# Fitting a minibinder to a bacterial single-stranded DNA-binding protein

How does a small helical protein grip a surface where charged and oily groups lie side by side? This site on the single-stranded DNA-binding protein from Bacteroidales consists mostly of β-strands, with arginines and acidic residues set among tryptophans, tyrosines and valines. Covering nonpolar surface is generally favorable, but taking water away from a charge is costly unless a partner replaces it.

Target sequence: MNKVMLIGNVGQDPEIRYVDQGVAVARVRLATTERGYTLQNGTQVPDHTDWHNVILWRRLAEIVEKYVHKGDKLYIEGRIRYTSYDDKQGQRRYMTEIWADNMELLTPKSSTNAQVAPEPVAEQPQVDSKTDEDLPF

Starting binder, 67 residues: GYEEAYKLFLRAMEGDEDAAEQFADAIAEMLKNENDSAIDKFHEKYQLPNFIDVLFRGVDRRRARRQ

Folding the sequences together gives this model.
Amino acid sequence: MNKVMLIGNVGQDPEIRYVDQGVAVARVRLATTERGYTLQNGTQVPDHTDWHNVILWRRLAEIVEKYVHKGDKLYIEGRIRYTSYDDKQGQRRYMTEIWADNMELLTPKSSTNAQVAPEPVAEQPQVDSKTDEDLPF
Amino acid sequence: GYEEAYKLFLRAMEGDEDAAEQFADAIAEMLKNENDSAIDKFHEKYQLPNFIDVLFRGVDRRRARRQ
Repeated sequence: MNKVMLIGNVGQDPEIRYVDQGVAVARVRLATTERGYTLQNGTQVPDHTDWHNVILWRRLAEIVEKYVHKGDKLYIEGRIRYTSYDDKQGQRRYMTEIWADNMELLTPKSSTNAQVAPEPVAEQPQVDSKTDEDLPF
Repeated sequence: GYEEAYKLFLRAMEGDEDAAEQFADAIAEMLKNENDSAIDKFHEKYQLPNFIDVLFRGVDRRRARRQ
């Protein structure tokens, strides 16, 4: 079994490319943070953040293109892929990627029954009243 | 096949931008048959460090040449 499950925040706007018509691939830098704590002997352990390269294909990549931005919270479920090579100096280099099988958008929203959808400042992914009054993004 | 795509990948890793574009075309051909498992099998059969970077380079070069 090769299974990875991550919950984290997107560190930068995703990279999206179309390899062919209808075939999207996305790369997401995902940060997972373990909260710091104090050991029984009084030693403090700081917060620890790991960075993950998440690769998404086809439908998942299209969802990333439409809905995922820097700072968003995601659940990622997939498989870990390791590769290595020797560079020109003979030093072994390692790469690790998470190839996503499933994703859930965890960024909070105000309510499904809200009379008005909350508007992040108009420079985020949408604008509302008249289209060209201000283009906040 | 896979071996041909892998040879293009190796040339692209050496800096051959035409090979990067040809690699992106080869990946597109693998995906035409709606076969996500083809990409998984290719990636499992060969060591493909920077696979996504090479793929993005190829797609970007193809787009630029079509201007």

Every structure and binding outcome described here comes from computational prediction, not measurement.

## R62F

Q: In binder helix 4, R62 hydrogen-bonds to the backbone of target Y18 and V19. What happens with phenylalanine here?

A: The mutant is predicted to bind worse than the starting design. F62 finds no lasting partner, probably because its ring cannot donate those hydrogen bonds.

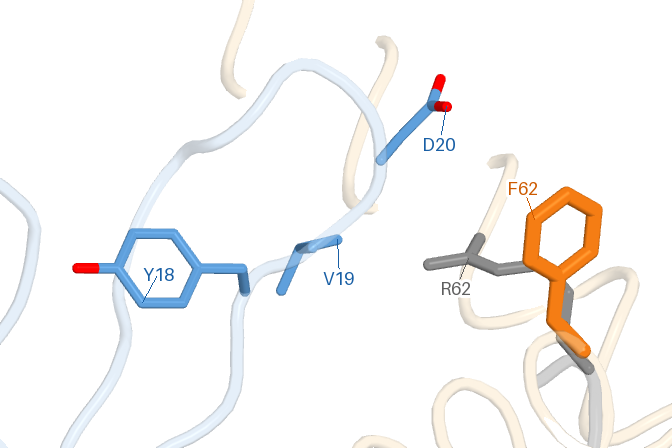
R62F beside target Y18, V19 and D20, with the old side chain gray, the new one orange and target residues blue. Only one of the repeated predictions is pictured each time, with dashes for its possible hydrogen bonds; the text follows the consensus of the predictions, so the two can differ.

## L48E

Q: Binder L48, in the loop before helix 4, only grazes target T83. How does glutamate fare?

A: Predicted binding is far worse, and no reliable bound arrangement emerges. The slight original contact does not explain so large a loss.

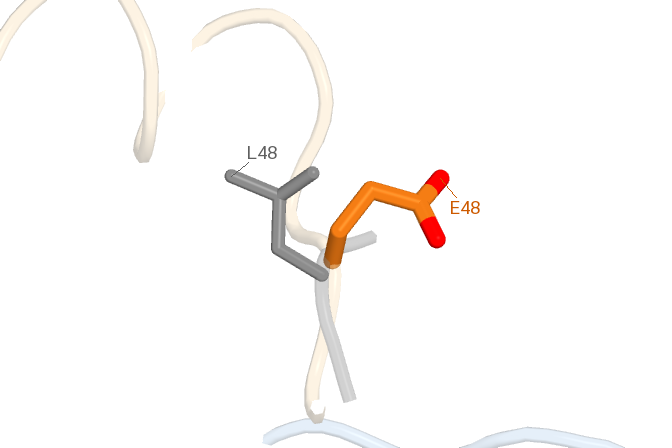
L48E, with no target residue near enough to draw.

## F56Q

Q: F56, in binder helix 4, lies against target E15, R17, V25 and R27. What does glutamine do in its place?

A: This mutant is predicted to bind far worse and cannot be placed confidently on the target. Polar glutamine is probably a poor cover for valine and the carbon stems of the charged residues.

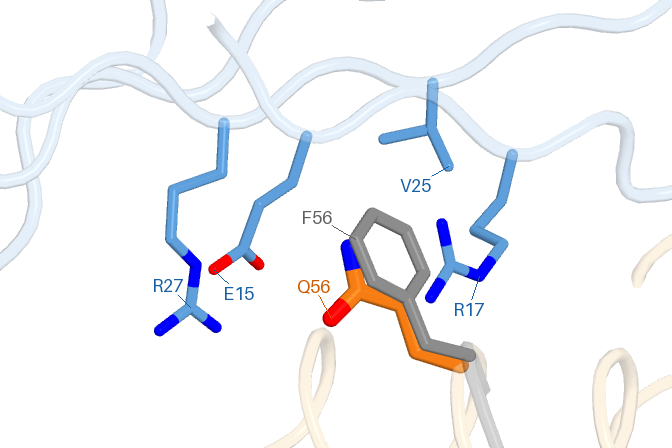
F56Q with target E15, R17, V25 and R27.

## N35Q/Q47F

Q: In the binder's loops, N35 brushes target R58, and Q47 hydrogen-bonds to the backbone of target S84. What if they become glutamine and phenylalanine?

A: The pair is predicted to bind worse. Q35 has no stable contact, and F47 rests on S84 without the hydrogen bond. Losing that bond may matter, though neither mutation is tested alone.

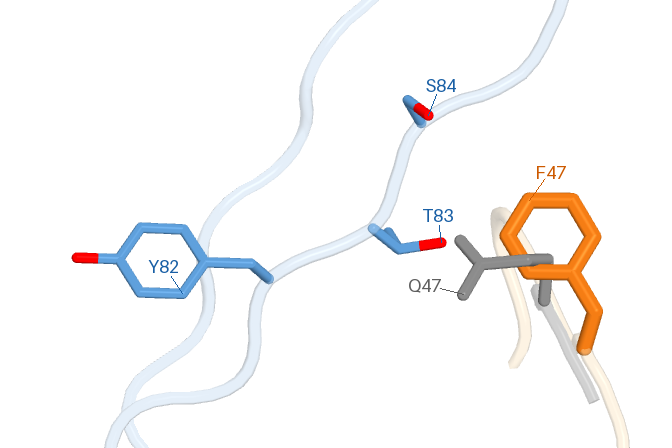
Q47F with target Y82, T83 and S84.

## K32R/L48M

Q: Binder K32, in helix 2, just reaches target D20, while L48 skims target T83. What follows from arginine and methionine?

A: This mutant is predicted to bind better and replaces the start as the best design so far. R32 forms a salt bridge with D20, M48 remains peripheral, and binder D40 and H43 gain hydrogen bonds to target R81. Arginine's longer reach is a plausible cause, but methionine may contribute.

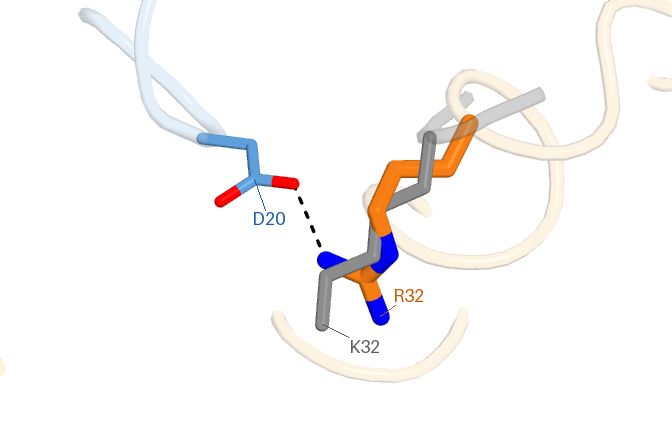
K32R with target D20.

## R32N/F56S

Q: Binder R32 now pairs with target D20, and F56 covers the patch around target V25. How do the smaller asparagine and serine compare?

A: They are predicted to bind far worse. N32 only brushes target V23, S56 retains just target R17, and binder V59 and R62 lose contacts too. Lost charge pairing and thinner packing probably share the blame.

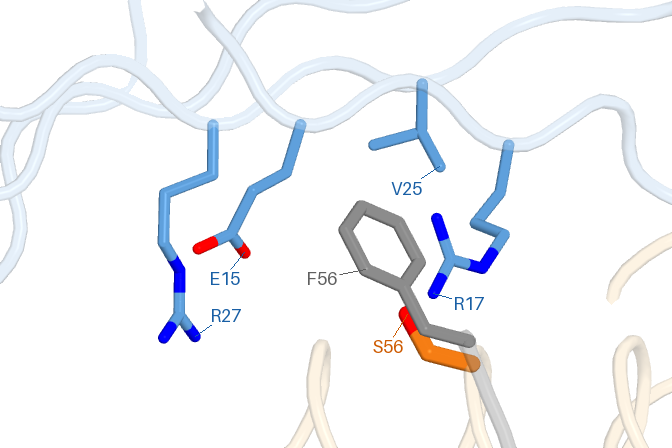
F56S with target E15, R17, V25 and R27.

## A28V/D53L

Q: Binder A28, in helix 2, sits against target V19 and D20, while D53, in helix 4, forms a salt bridge with target R27. What if both become more hydrophobic?

A: Far worse binding is predicted. V28 keeps D20, but both it and binder I27 lose V19, and L53 merely grazes R27 and the target's tail. Crowding at 28, the missing salt bridge, or both could be responsible.

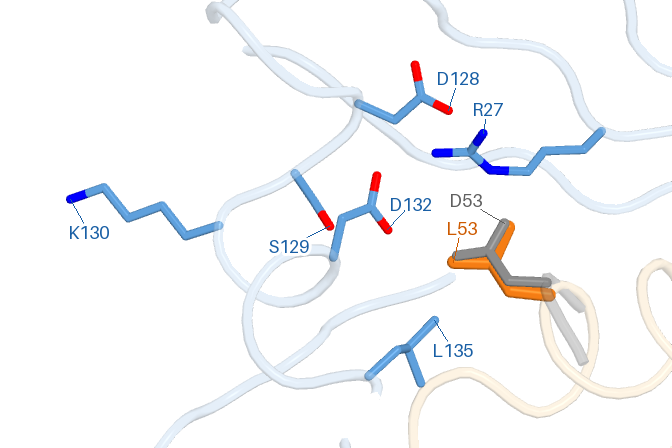
D53L with target R27 and tail residues including D132 and L135.

## R32K/Q47P

Q: Binder R32 pairs with target D20, and Q47 bonds to the backbone of target S84. What comes of restoring lysine and introducing proline?

A: The mutant is predicted to bind worse. K32 hardly reaches D20, P47 has no persistent contact, and binder D40 and H43 lose their hydrogen bonds to target R81. Either mutation could be costly, since each gives up a polar link.

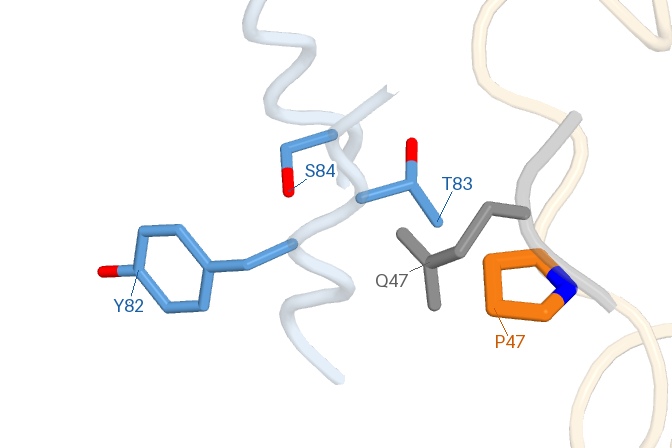
Q47P with target Y82, T83 and S84.

## N50E

Q: In the best design so far, loop residue N50 has no regular target partner. Does glutamate change anything?

A: It is predicted to bind better, so N50E is carried forward. E50 also lacks a steady contact, although neighboring P49 now lies against target S84. An extra negative charge may suit this arginine-rich site, but the contacts do not establish the cause.

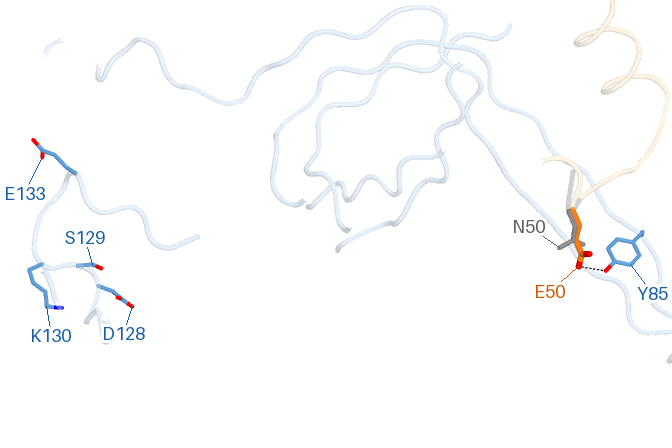
N50E with target Y85, D128, S129, K130 and E133.

## R32N/F56W

Q: Binder R32 lies against target D20 in a salt bridge, and F56 spans target E15, R17, V25 and R27. What about asparagine together with a larger ring?

A: The prediction is for far worse binding. N32 hydrogen-bonds to D20, while W56 keeps the patch except R27, which binder I52 also loses. Tryptophan may fit less neatly, though its effect cannot be separated from the lost salt bridge.

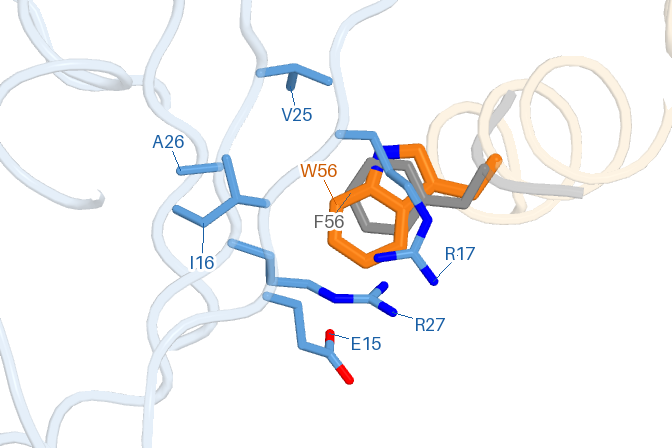
F56W with target residues including E15, R17, V25 and R27.

## Q47G/E50A

Q: Binder Q47 touches target T83 and bonds to the S84 backbone, whereas E50 has no fixed partner. What does trimming both do?

A: The trimmed binder is predicted to bind far worse. G47 scarcely meets T83, and A50 settles on target M95. A looser loop without its hydrogen bond is a possible reason, as is the lost negative charge.

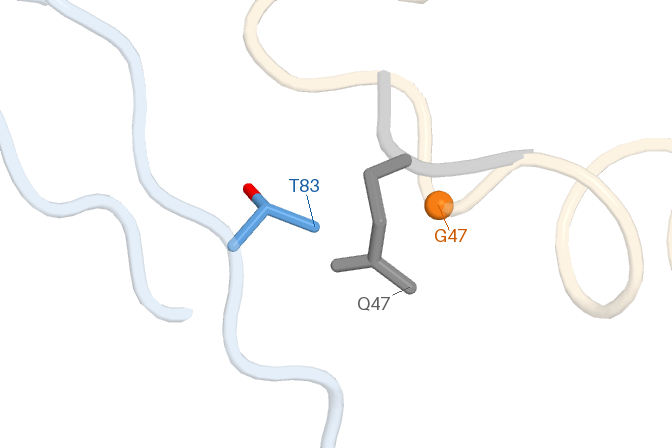
Q47G near target T83, with the old binder laid onto the new pose.

## E44K/M48I

Q: E44, in binder helix 3, forms a salt bridge with target R81, and M48 lightly touches target T83. How do lysine and isoleucine fare?

A: Together they are predicted to bind far worse. K44 and I48 only graze those partners, and binder D40 and H43 lose packing against R81. Disturbed packing there, or a β-branched residue in the loop, might be responsible.

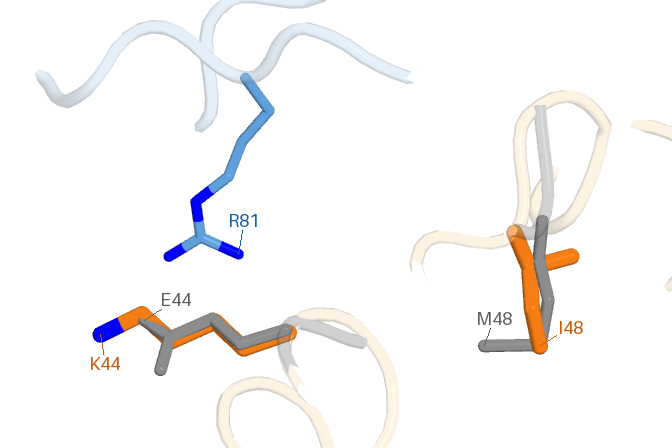
E44K/M48I with target R81.

## D40A

Q: Binder D40, in helix 3, forms salt bridges with target R79 and R81. What if alanine replaces it?

A: Predicted binding is about the same, and the mutant is not adopted. A40 makes only glancing contact with target R81 and W99. Perhaps the salt bridges do little more than repay the cost of shedding water.

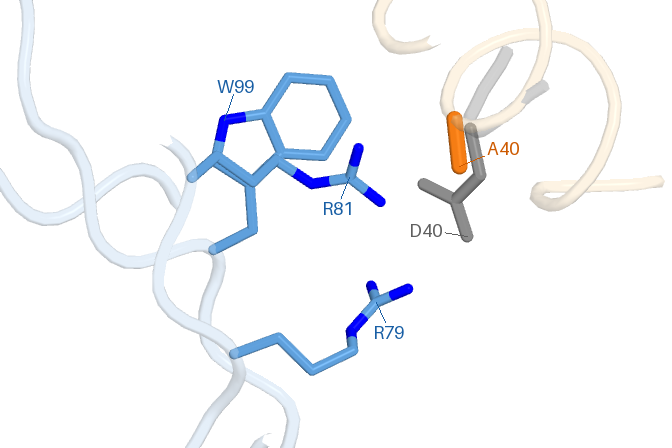
D40A with target R79, R81 and W99.

## D40E/E44R

Q: Binder D40 pairs with target R79 and R81, and E44 with R81. What results from lengthening one acid and reversing the other's charge?

A: The mutant is predicted to bind about as well, so the best design so far stands. E40 keeps the salt bridges and reaches target W99, possibly offsetting repulsion between R44 and R81. A positive charge at 44 can therefore be tolerated, and may not alone explain E44K/M48I.

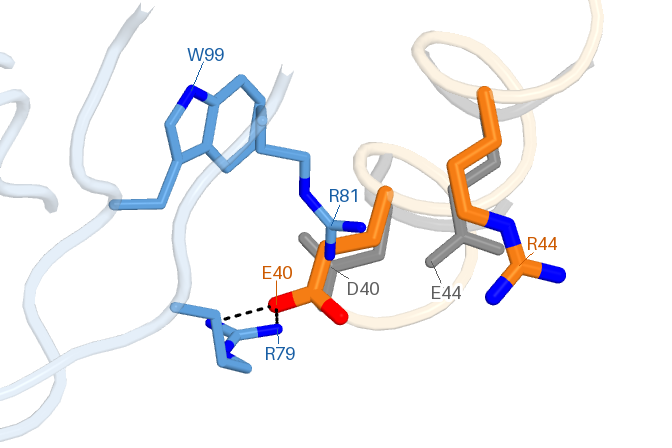
D40E/E44R with target R79, R81 and W99.

## D36L/D40A

Q: In binder helix 3, D36 forms a salt bridge with target R58, as D40 does with R79 and R81. What if both turn nonpolar?

A: Better binding is predicted, and both mutations are kept. L36 lies against target W57, the A40 backbone hydrogen-bonds to R81, and binder E50 now meets target Y85. Since D40A alone changes little, leucine covering the tryptophan probably drives the gain, perhaps helped by alanine.

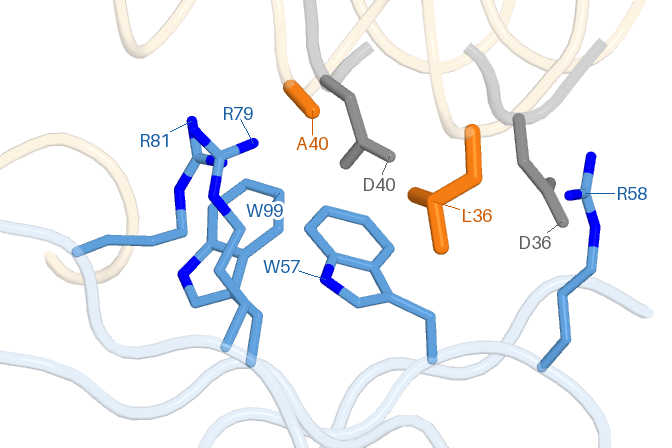
D36L/D40A with target W57, R58, R79, R81 and W99.

## D53Q/D60G

Q: In binder helix 4, D53 and D60 form salt bridges with target R27 and R17, respectively. What happens with glutamine and glycine?

A: This mutant is predicted to bind far worse. Q53 just brushes target R27 and M95, and G60 holds no contact. The lost charge pairs are a likely cause, and glycine may also weaken the helix.

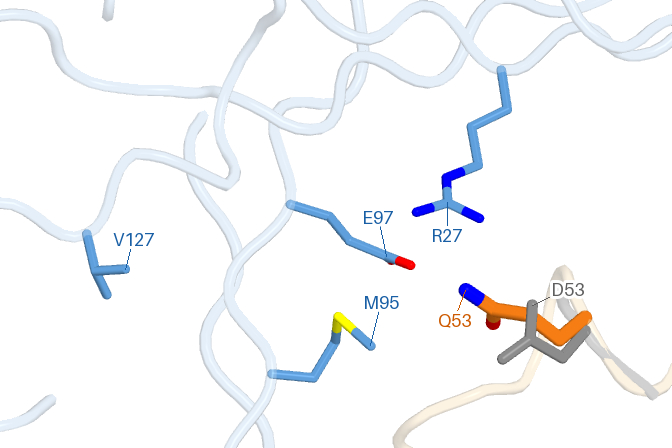
D53Q with target R27, M95, E97 and V127.

## What this target wants from a binder

The best design overall carries K32R/D36L/D40A/L48M/N50E. It is predicted to bind far better than the start, with a confidently modelled interface.

Final sequence: GYEEAYKLFLRAMEGDEDAAEQFADAIAEMLRNENLSAIAKFHEKYQMPEFIDVLFRGVDRRRARRQ

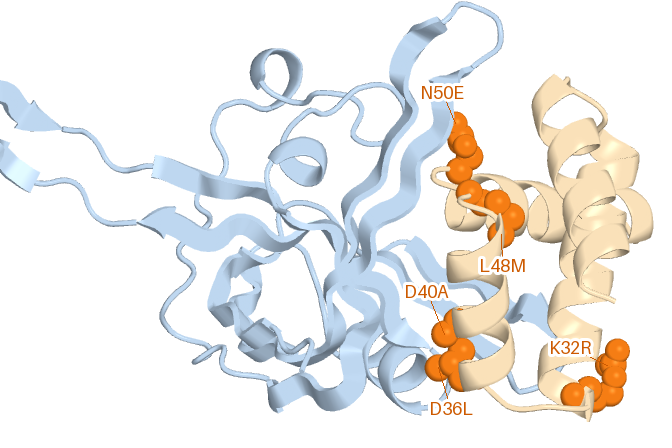
The final complex, with the target pale blue, the binder pale orange and side chains that differ from the start as orange spheres.

The predictions favor nonpolar cover for the target's valines and tryptophans. Binder I27, a small A28 and L55 meet target V19, while L31, L36, I39 and F51 gather on target W57, and I39 and H43 on W99. Phenylalanine is preferred at binder position 56, over the patch around target V25, and P49 lies against target Y85 and its neighbors.

Around this core, the favored design pairs binder R32 with target D20, D53 with target R27, and D60 with target R17, although the evidence comes from double mutants. Binder R62 and Q47 supply hydrogen bonds to the target's backbone, and acidic E50 ultimately engages target Y85 and R93. The acids of helix 3 appear more negotiable.

The predictions argue against a polar residue at 56, glutamate at 48, side chains at 47 or 62 that cannot hydrogen-bond, and stripping the acids from helix 4.